# Side-chain substitutions in a minibinder against ribosomal protein bL17

The site on large ribosomal subunit protein bL17 from Acidithiobacillus ferrooxidans posed a problem of mixed chemistry. Across its helices, strands and loops, aliphatic and aromatic side chains lay among hydroxyl, amide and basic groups. A binder had to cover the nonpolar surface without stranding polar groups away from water or a partner.

Target sequence: MRHRKSGKQLNRNSSHRQAMFANMMVSLFHHERIVTTLPKAKELRRFAEPMITLAKEATVAKRRLAFSRLRDRQAVVKLFDDLGPHYLARPGGYLRIVKYGFRAGDNAPLAIVELVDRQTAAAE

Starting minibinder, 64 residues in three helices: DKAELVRLFEAFLDHYYLSPPSDQGRIARRYERKIRRAAARLPPSSAVRQKMLRIIDIMLELNQ

Computed backbone of the complex, before any changes:
């Protein structure tokens, strides 16, 4: 049976991962294009796509939840004022992961993570 | 030399994303110098060198 009260244990790797992915989400929402490793890109998608889905309804409670996870007010504003409305009709799949290849022998290939169907300055 | 450049880039990405976005530009500029120095030890035709220099350019551009 799993230990229910392990919450007082400090898990440094889990805390670092949470902070890292929060920062990666903030960067992704701000720049709409970031570079990371492929494993991290796949994991980032698991965090970032639910955040965009959350932002489809701009309630006070949902904004507060988003801030608790992102800890960046500008990212929350961008998420709720722009990204959520933009993807309202899309049921998911808001991120595109492009393998940014390298020569053989690297176990952690690089990837570019982009938001799909965005109006970049070059597009419009 | 390839292994050094790859290790350096992995360290860069870890420090970069453990830092708030407001500090990421400073982190990127610090690592740019190290990455260009390590890349200069590889032939200009090296695919690893070309790719890493292109990626560091992209990341610096994002932080301007």
């Amino acid at each position: 049976m799993r230990h229910r009260k392990s919450g007082k244990q400090l898990n440094r790797n889990s805390s670092h991962r949470q902070a890292m992915f929060a920062n990666m989400m903030v960067s992704l929402f701000h720049h709409e294009r970031i570079v990371t490793t492929l494993p991290k890109a796949k994991e980032l998608r698991r965090f970032a796509e639910p955040m965009i889905t959350l932002a489809k309804e701009a309630t006070v409670a949902k904004r507060r939840l988003a801030f608790s996870r992102l800890r960046d007010r500008q990212a929350v504003v961008k998420l709720f004022d722009d990204l959520g409305p933009h993807y309202l009709a899309r049921p998911g799949g808001y991120l595109r992961i492009v393998k940014y290849g390298f020569r053989a022998g690297d176990n952690a290939p690089l990837a570019i993570v982009e938001l799909v169907d965005r109006q970049t300055a070059a597009a419009e | 030399d390839k292994a050094e450049l790859v290790r350096l880039f992995e360290a860069f990405l870890d420090h970069y994303y453990l830092s708030p976005p407001s500090d990421q530009g400073r982190i990127a500029r610090r690592y740019e110098r190290k990455i260009r120095r390590a890349a200069a030890r590889l032939p200009p035709s090296s695919a690893v060198r070309q790719k890493m220099l292109r990626i560091i350019d992209i990341m610096l551009e994002l932080n301007q």

All structures and binding effects described here were computed, and none was measured. Each mutant was built on the best design so far, called the reference, and compared with it. Substitutions always refer to the binder.

## L18G

Relative to the reference, predicted binding persisted about unchanged with L18G. In helix 1, L18 had rested against target H16 and M20, whereas glycine only grazed target N23. The leucine's packing therefore appeared to contribute little on balance. The starting design remained the reference.

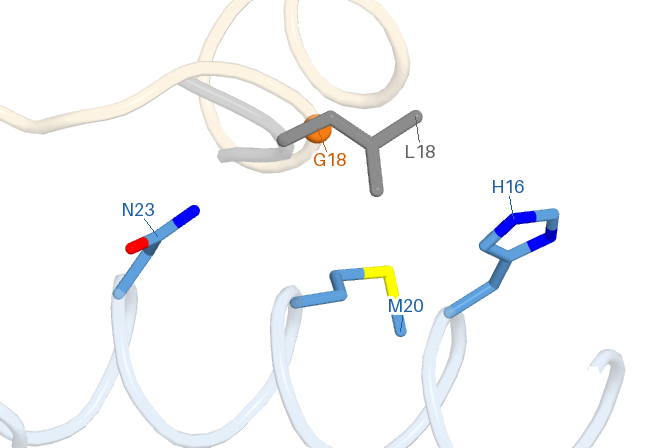
L18G with target H16, M20 and N23, showing the old side chain in gray, the new residue in orange and target residues in blue. Throughout, dashed lines are the polar contacts of just the one model drawn; the discussion ignores those that don't recur across predictions.

## I55A

The computed outcome of I55A was positive for binding. In helix 3, I55 had packed against target V35, Y100 and L110, which alanine scarcely reached. However, binder I58 gained contact with target V35, and binder L62 with target I34. The smaller side chain may have let the helix settle against the target strand. I55A was carried forward.

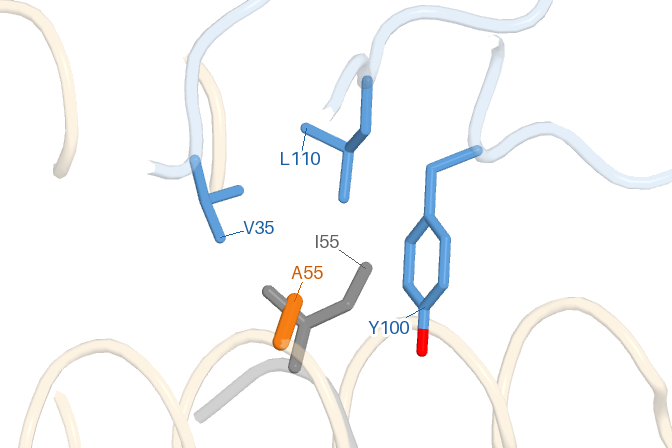
I55A with target V35, Y100 and L110.

## D14E

D14E moved predicted binding in neither direction appreciably. In helix 1, D14 had formed a salt bridge with target K40, while the longer glutamate found no steady partner. Elsewhere, binder Q24 gained a hydrogen bond to target S27, and binder K51 and L62 lost their packing on target Y100 and I34, respectively. The salt bridge seemed dispensable in this mutant, but the reference kept D14.

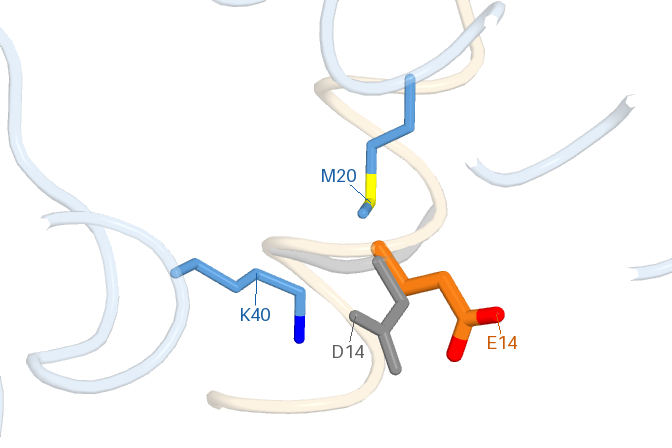
D14E with target M20 and K40.

## D14M

The predicted consequence of D14M was weakened binding. Like glutamate, methionine gave up the salt bridge to target K40 without a lasting replacement, and the same changes occurred at binder Q24 and L62. Since glutamate had been tolerated, the penalty may have reflected the loss of negative charge or polarity near K40 more than the loss of the bridge itself. D14 was retained.

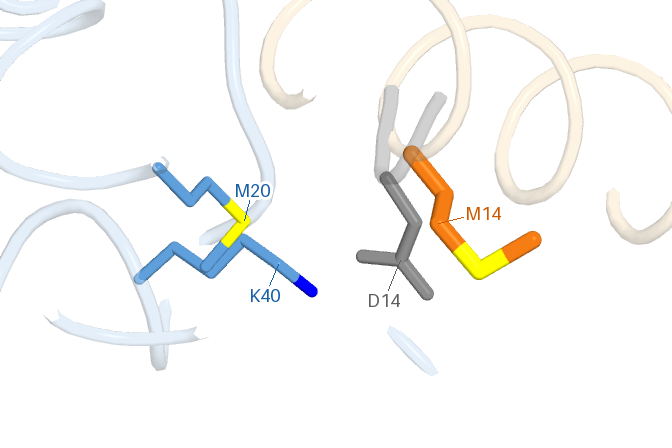
D14M with target M20 and K40.

## Y17L

The Y17L mutant was predicted to bind far worse than the reference. In helix 1, Y17 had packed against target M20 and M24 and hydrogen-bonded to the backbone of target V35, while its own backbone bonded to target N23. The mutant could not be placed reliably on the target. Leucine lacks both the ring and the hydroxyl, so it presumably could not link the target's helix and strand as tyrosine had. Y17 was retained.

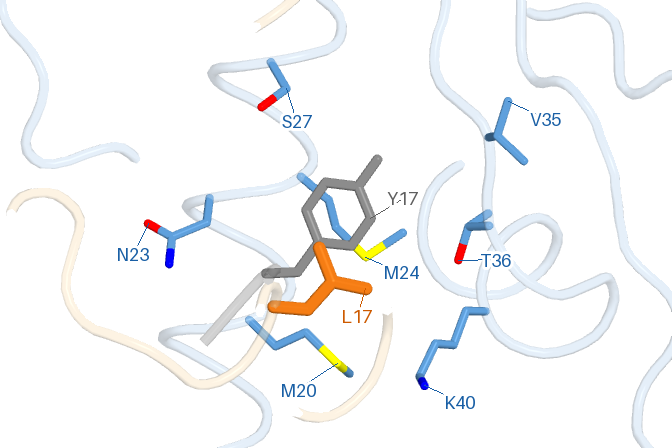
Y17L with target residues including M20, N23, M24 and V35.

## A55Q

Relative to the reference, modelled binding deteriorated sharply with A55Q. Alanine had only brushed target V35, Y100 and L110, and glutamine yielded no trustworthy binding arrangement. Together with the isoleucine result, this suggested limited room at position 55, with a possible added cost for burying an amide among largely nonpolar groups. A55 stayed.

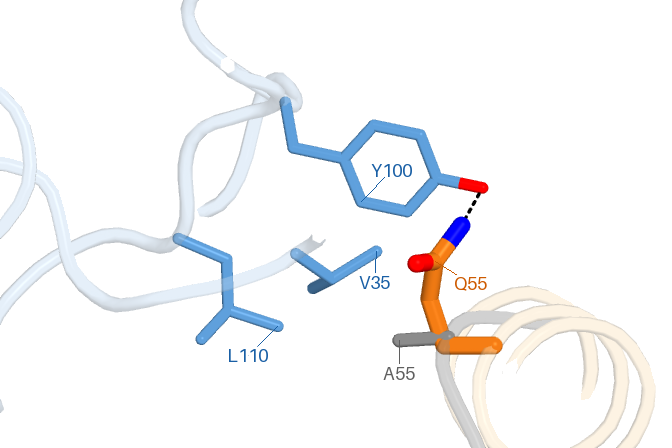
A55Q with target V35, Y100 and L110.

## V6A

For V6A, the computed outcome was positive for binding. In helix 1, V6 had made no steady target contact, yet alanine packed against target F102. Binder E10 gained packing on target T37 and binder I58 on target R33, although binder R54 also came near the like-charged R33. Removing bulk may again have allowed a closer fit. V6A was carried forward.

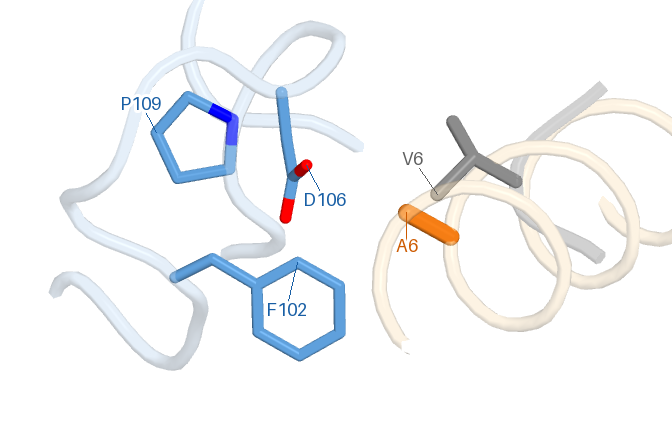
V6A with target F102, D106 and P109.

## L13K

L13K sent predicted binding steeply downward. In helix 1, L13 had lain against T36 on a target strand, and with lysine no confident complex emerged. A plausible cause was the cost of taking a charge out of water, particularly near target K40. L13 was retained.

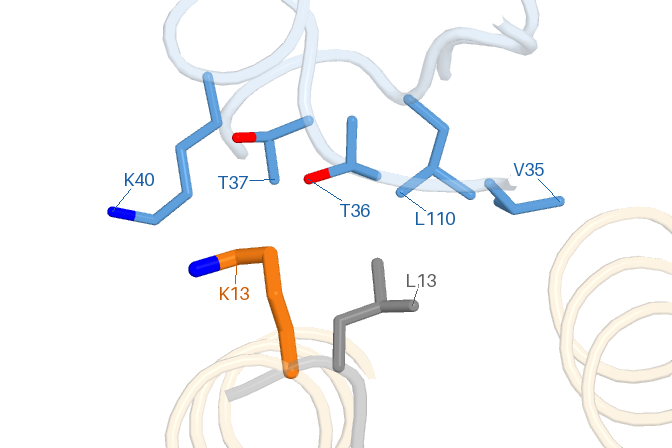
L13K with target V35, T36, T37, K40 and L110.

## E10H, L18F, V48Y and L62W

The combined consequence of E10H, L18F, V48Y and L62W was weakened binding in the model. In helix 1, H10 kept the glutamate's packing on target T37 and its hydrogen bond to the backbone of target A108, adding packing on N107 and A108. Binder F18 reached target H16 as well as M20. In helix 3, Y48 touched target A104 as well as F102, while W62 exchanged target I34 for R33 and added a backbone hydrogen bond to its contact with target H31.

The broader contacts did not explain the decline, and no single substitution could be blamed. None was kept.

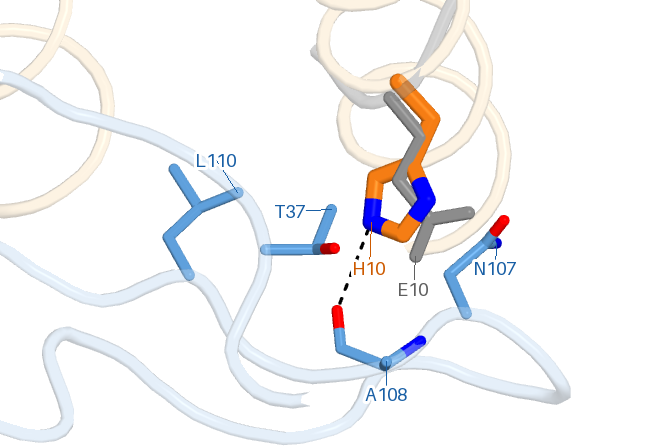
E10H with target T37, N107, A108 and L110.

## K2H, A3K, K51F and R54D

The mutant carrying K2H, A3K, K51F and R54D was predicted to bind far worse. In helix 1, glancing contacts gave way to packing of H2 on target F102 and a salt bridge from K3 to target D106. In helix 3, F51 kept contact with target Y100 and added L110 and I112. Binder D54 lost both the arginine's unfavorable proximity to target R33 and its packing on Y100. That lost packing may have mattered, but its effect was not isolated. The reference was unchanged.

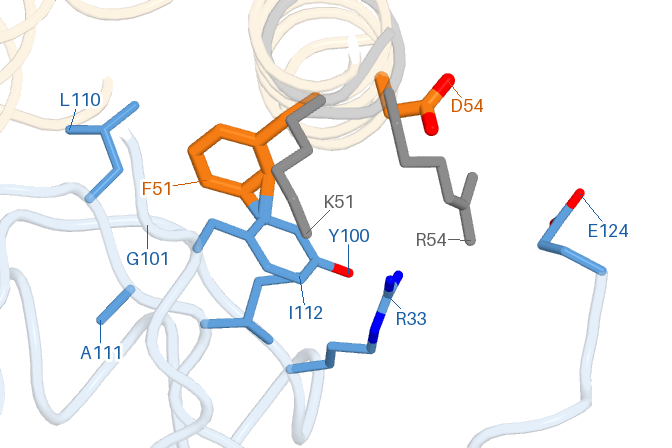
K51F and R54D with target residues including R33, Y100, L110 and I112.

## Y31W

Relative to the reference, predicted binding improved with Y31W. Neither aromatic residue at this helix 2 position made steady contact with the target. Elsewhere, binder P21 gained packing on target V26, binder Q24 hydrogen-bonded to target S27, and the backbone of binder L62 bonded to target H31. Binder R54 also no longer sat close to target R33. The benefit was probably indirect, perhaps arising from altered packing between the binder's helices. Y31W was carried forward.

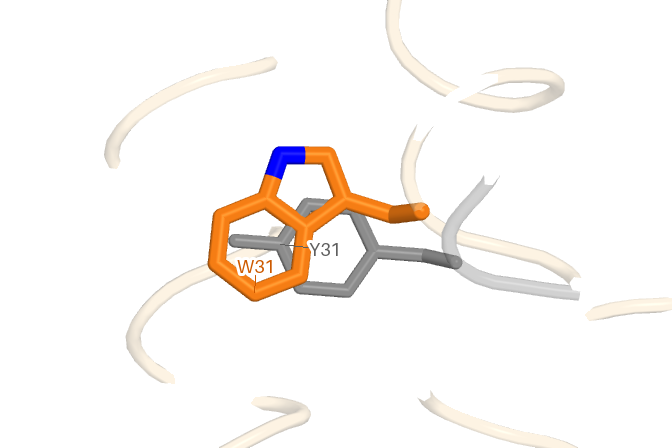
Y31W, with no target residue close enough to be drawn.

## P20E

The computed outcome of P20E was negative for binding. Both residues made only slight contact with target N23, so the contacts offered no explanation. Proline restricts the backbone and may have helped to shape the loop between helices 1 and 2. P20 was retained.

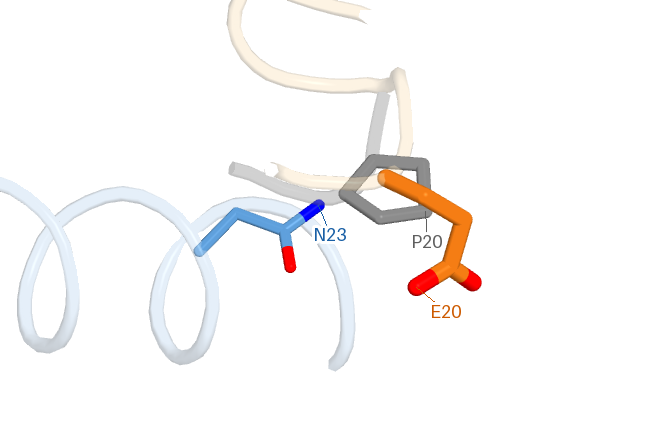
P20E with target N23.

## L13H

With L13H, predicted binding moved sharply downward. Histidine preserved the packing on target T36, added a hydrogen bond to it and touched target K40, but binder D14 lost its salt bridge to K40. D14E had tolerated that loss, so it was unlikely to be the whole cause. Taken with L13K, the result suggested a need for a nonpolar side chain here. L13 stayed.

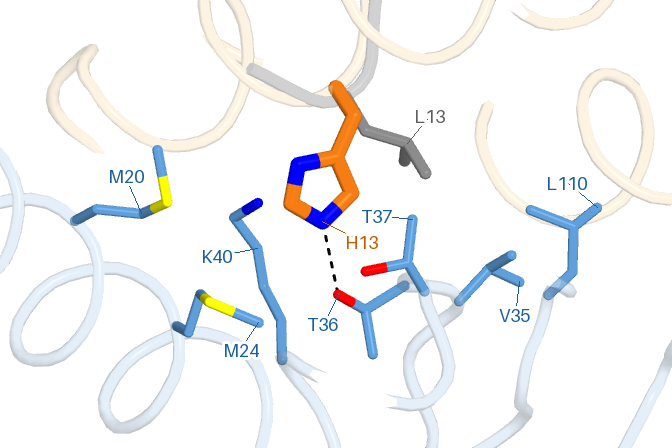
L13H with target residues including V35, T36, T37 and K40.

## R30E, A47E, M52H and N63H

The predicted consequence of R30E, A47E, M52H and N63H together was strengthened binding. In helix 3, E47 packed against target F102 where alanine had lacked a steady contact, and H52 kept the methionine's contact with target L110 but lost F102. Position 30 in helix 2 still had no steady partner, and position 63 still only grazed target H31. The binder's backbone gained a hydrogen bond from A3 to target N107 and lost that from L62 to target H31. Credit could not be assigned individually, and all four substitutions were carried forward.

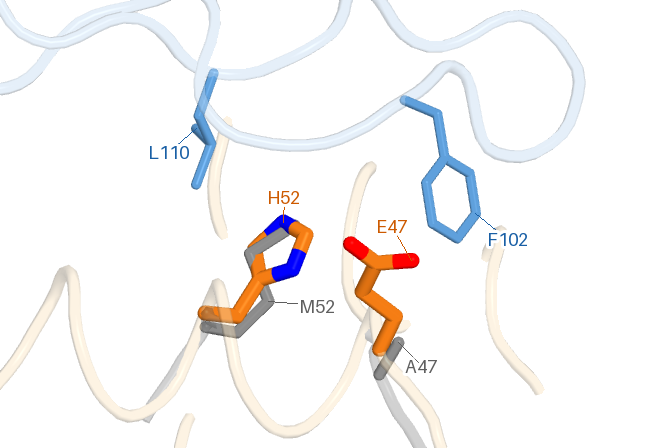
M52H and A47E with target F102 and L110.

## E32R

The E32R mutant was judged worse in modelled binding. Neither residue engaged the target steadily from this helix 2 position, but binder A3 lost its backbone hydrogen bond to target N107, and binder P21 its packing on target V26. The charge reversal may have disturbed the binder's own helix arrangement. E32 was retained.

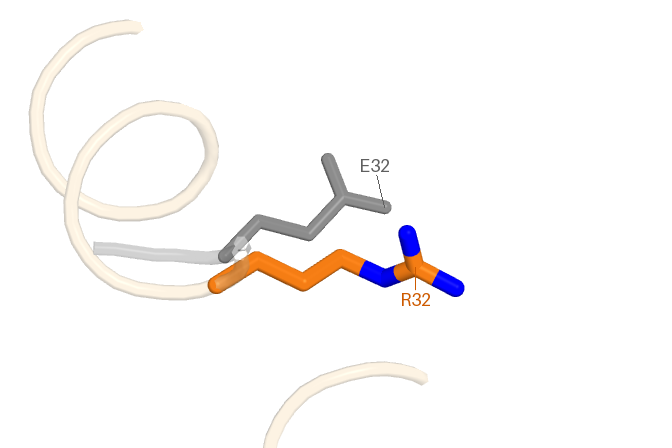
E32R, with no target residue close enough to be drawn.

## I35V

Predicted binding remained about the same with I35V. Neither side chain at this helix 2 position held a target contact, and the removal of one carbon appeared to be tolerated. The reference kept I35.

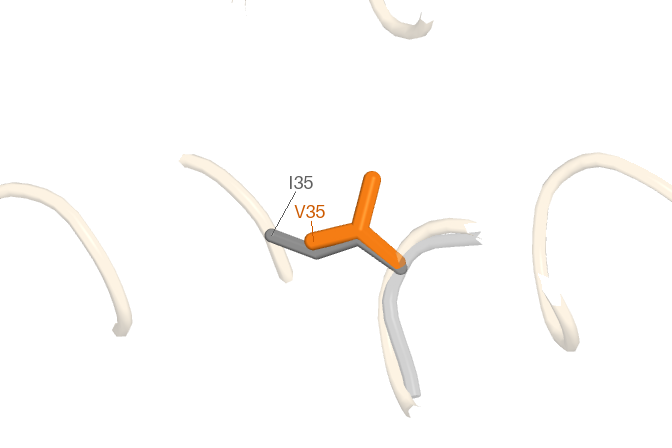
I35V, with no target residue close enough to be drawn.

## The final design and the target's preferences

The best design combined V6A, R30E, Y31W, A47E, M52H, I55A and N63H. It was predicted to bind far better than the starting design, and its interface was modelled with confidence.

Final sequence: DKAELARLFEAFLDHYYLSPPSDQGRIAREWERKIRRAAARLPPSSEVRQKHLRAIDIMLELHQ

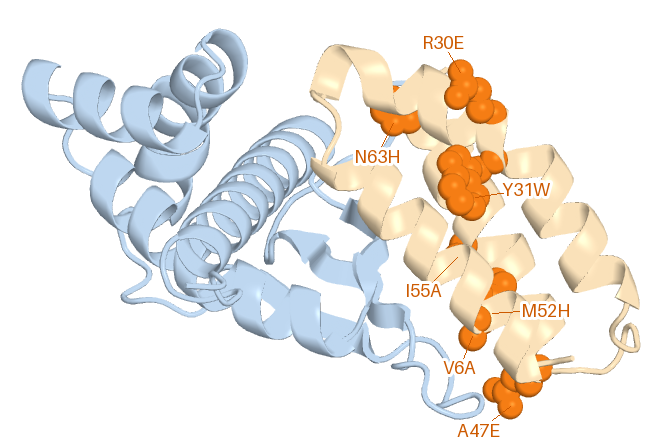
The final complex, with the target in pale blue, the binder in pale orange and side chains that differ from the start as orange spheres.

The predictions favored an interface anchored by binder Y17, with its ring on target M20 and M24 and its hydroxyl at the V35 backbone, and by nonpolar L13 on target T36. They also favored an acidic residue at position 14 near target K40, alanine at positions 6 and 55, and proline at 20. Away from the interface, tryptophan was preferred to tyrosine at 31, and glutamate to arginine at 32. Helix 3 supplied further packing, with E47, K51, H52 and R54 covering the target's Y100, F102 and L110 patch, and I58, M59 and L62 covering target H31, R33 and V35, although none of these binder positions was tested alone.

The predictions argued against polar or charged residues at 13, methionine at 14, leucine at 17 and bulk at 55. Extra contacts alone did not ensure better predicted binding, and the target appeared to favor intact anchors combined with small side chains where the helices needed room.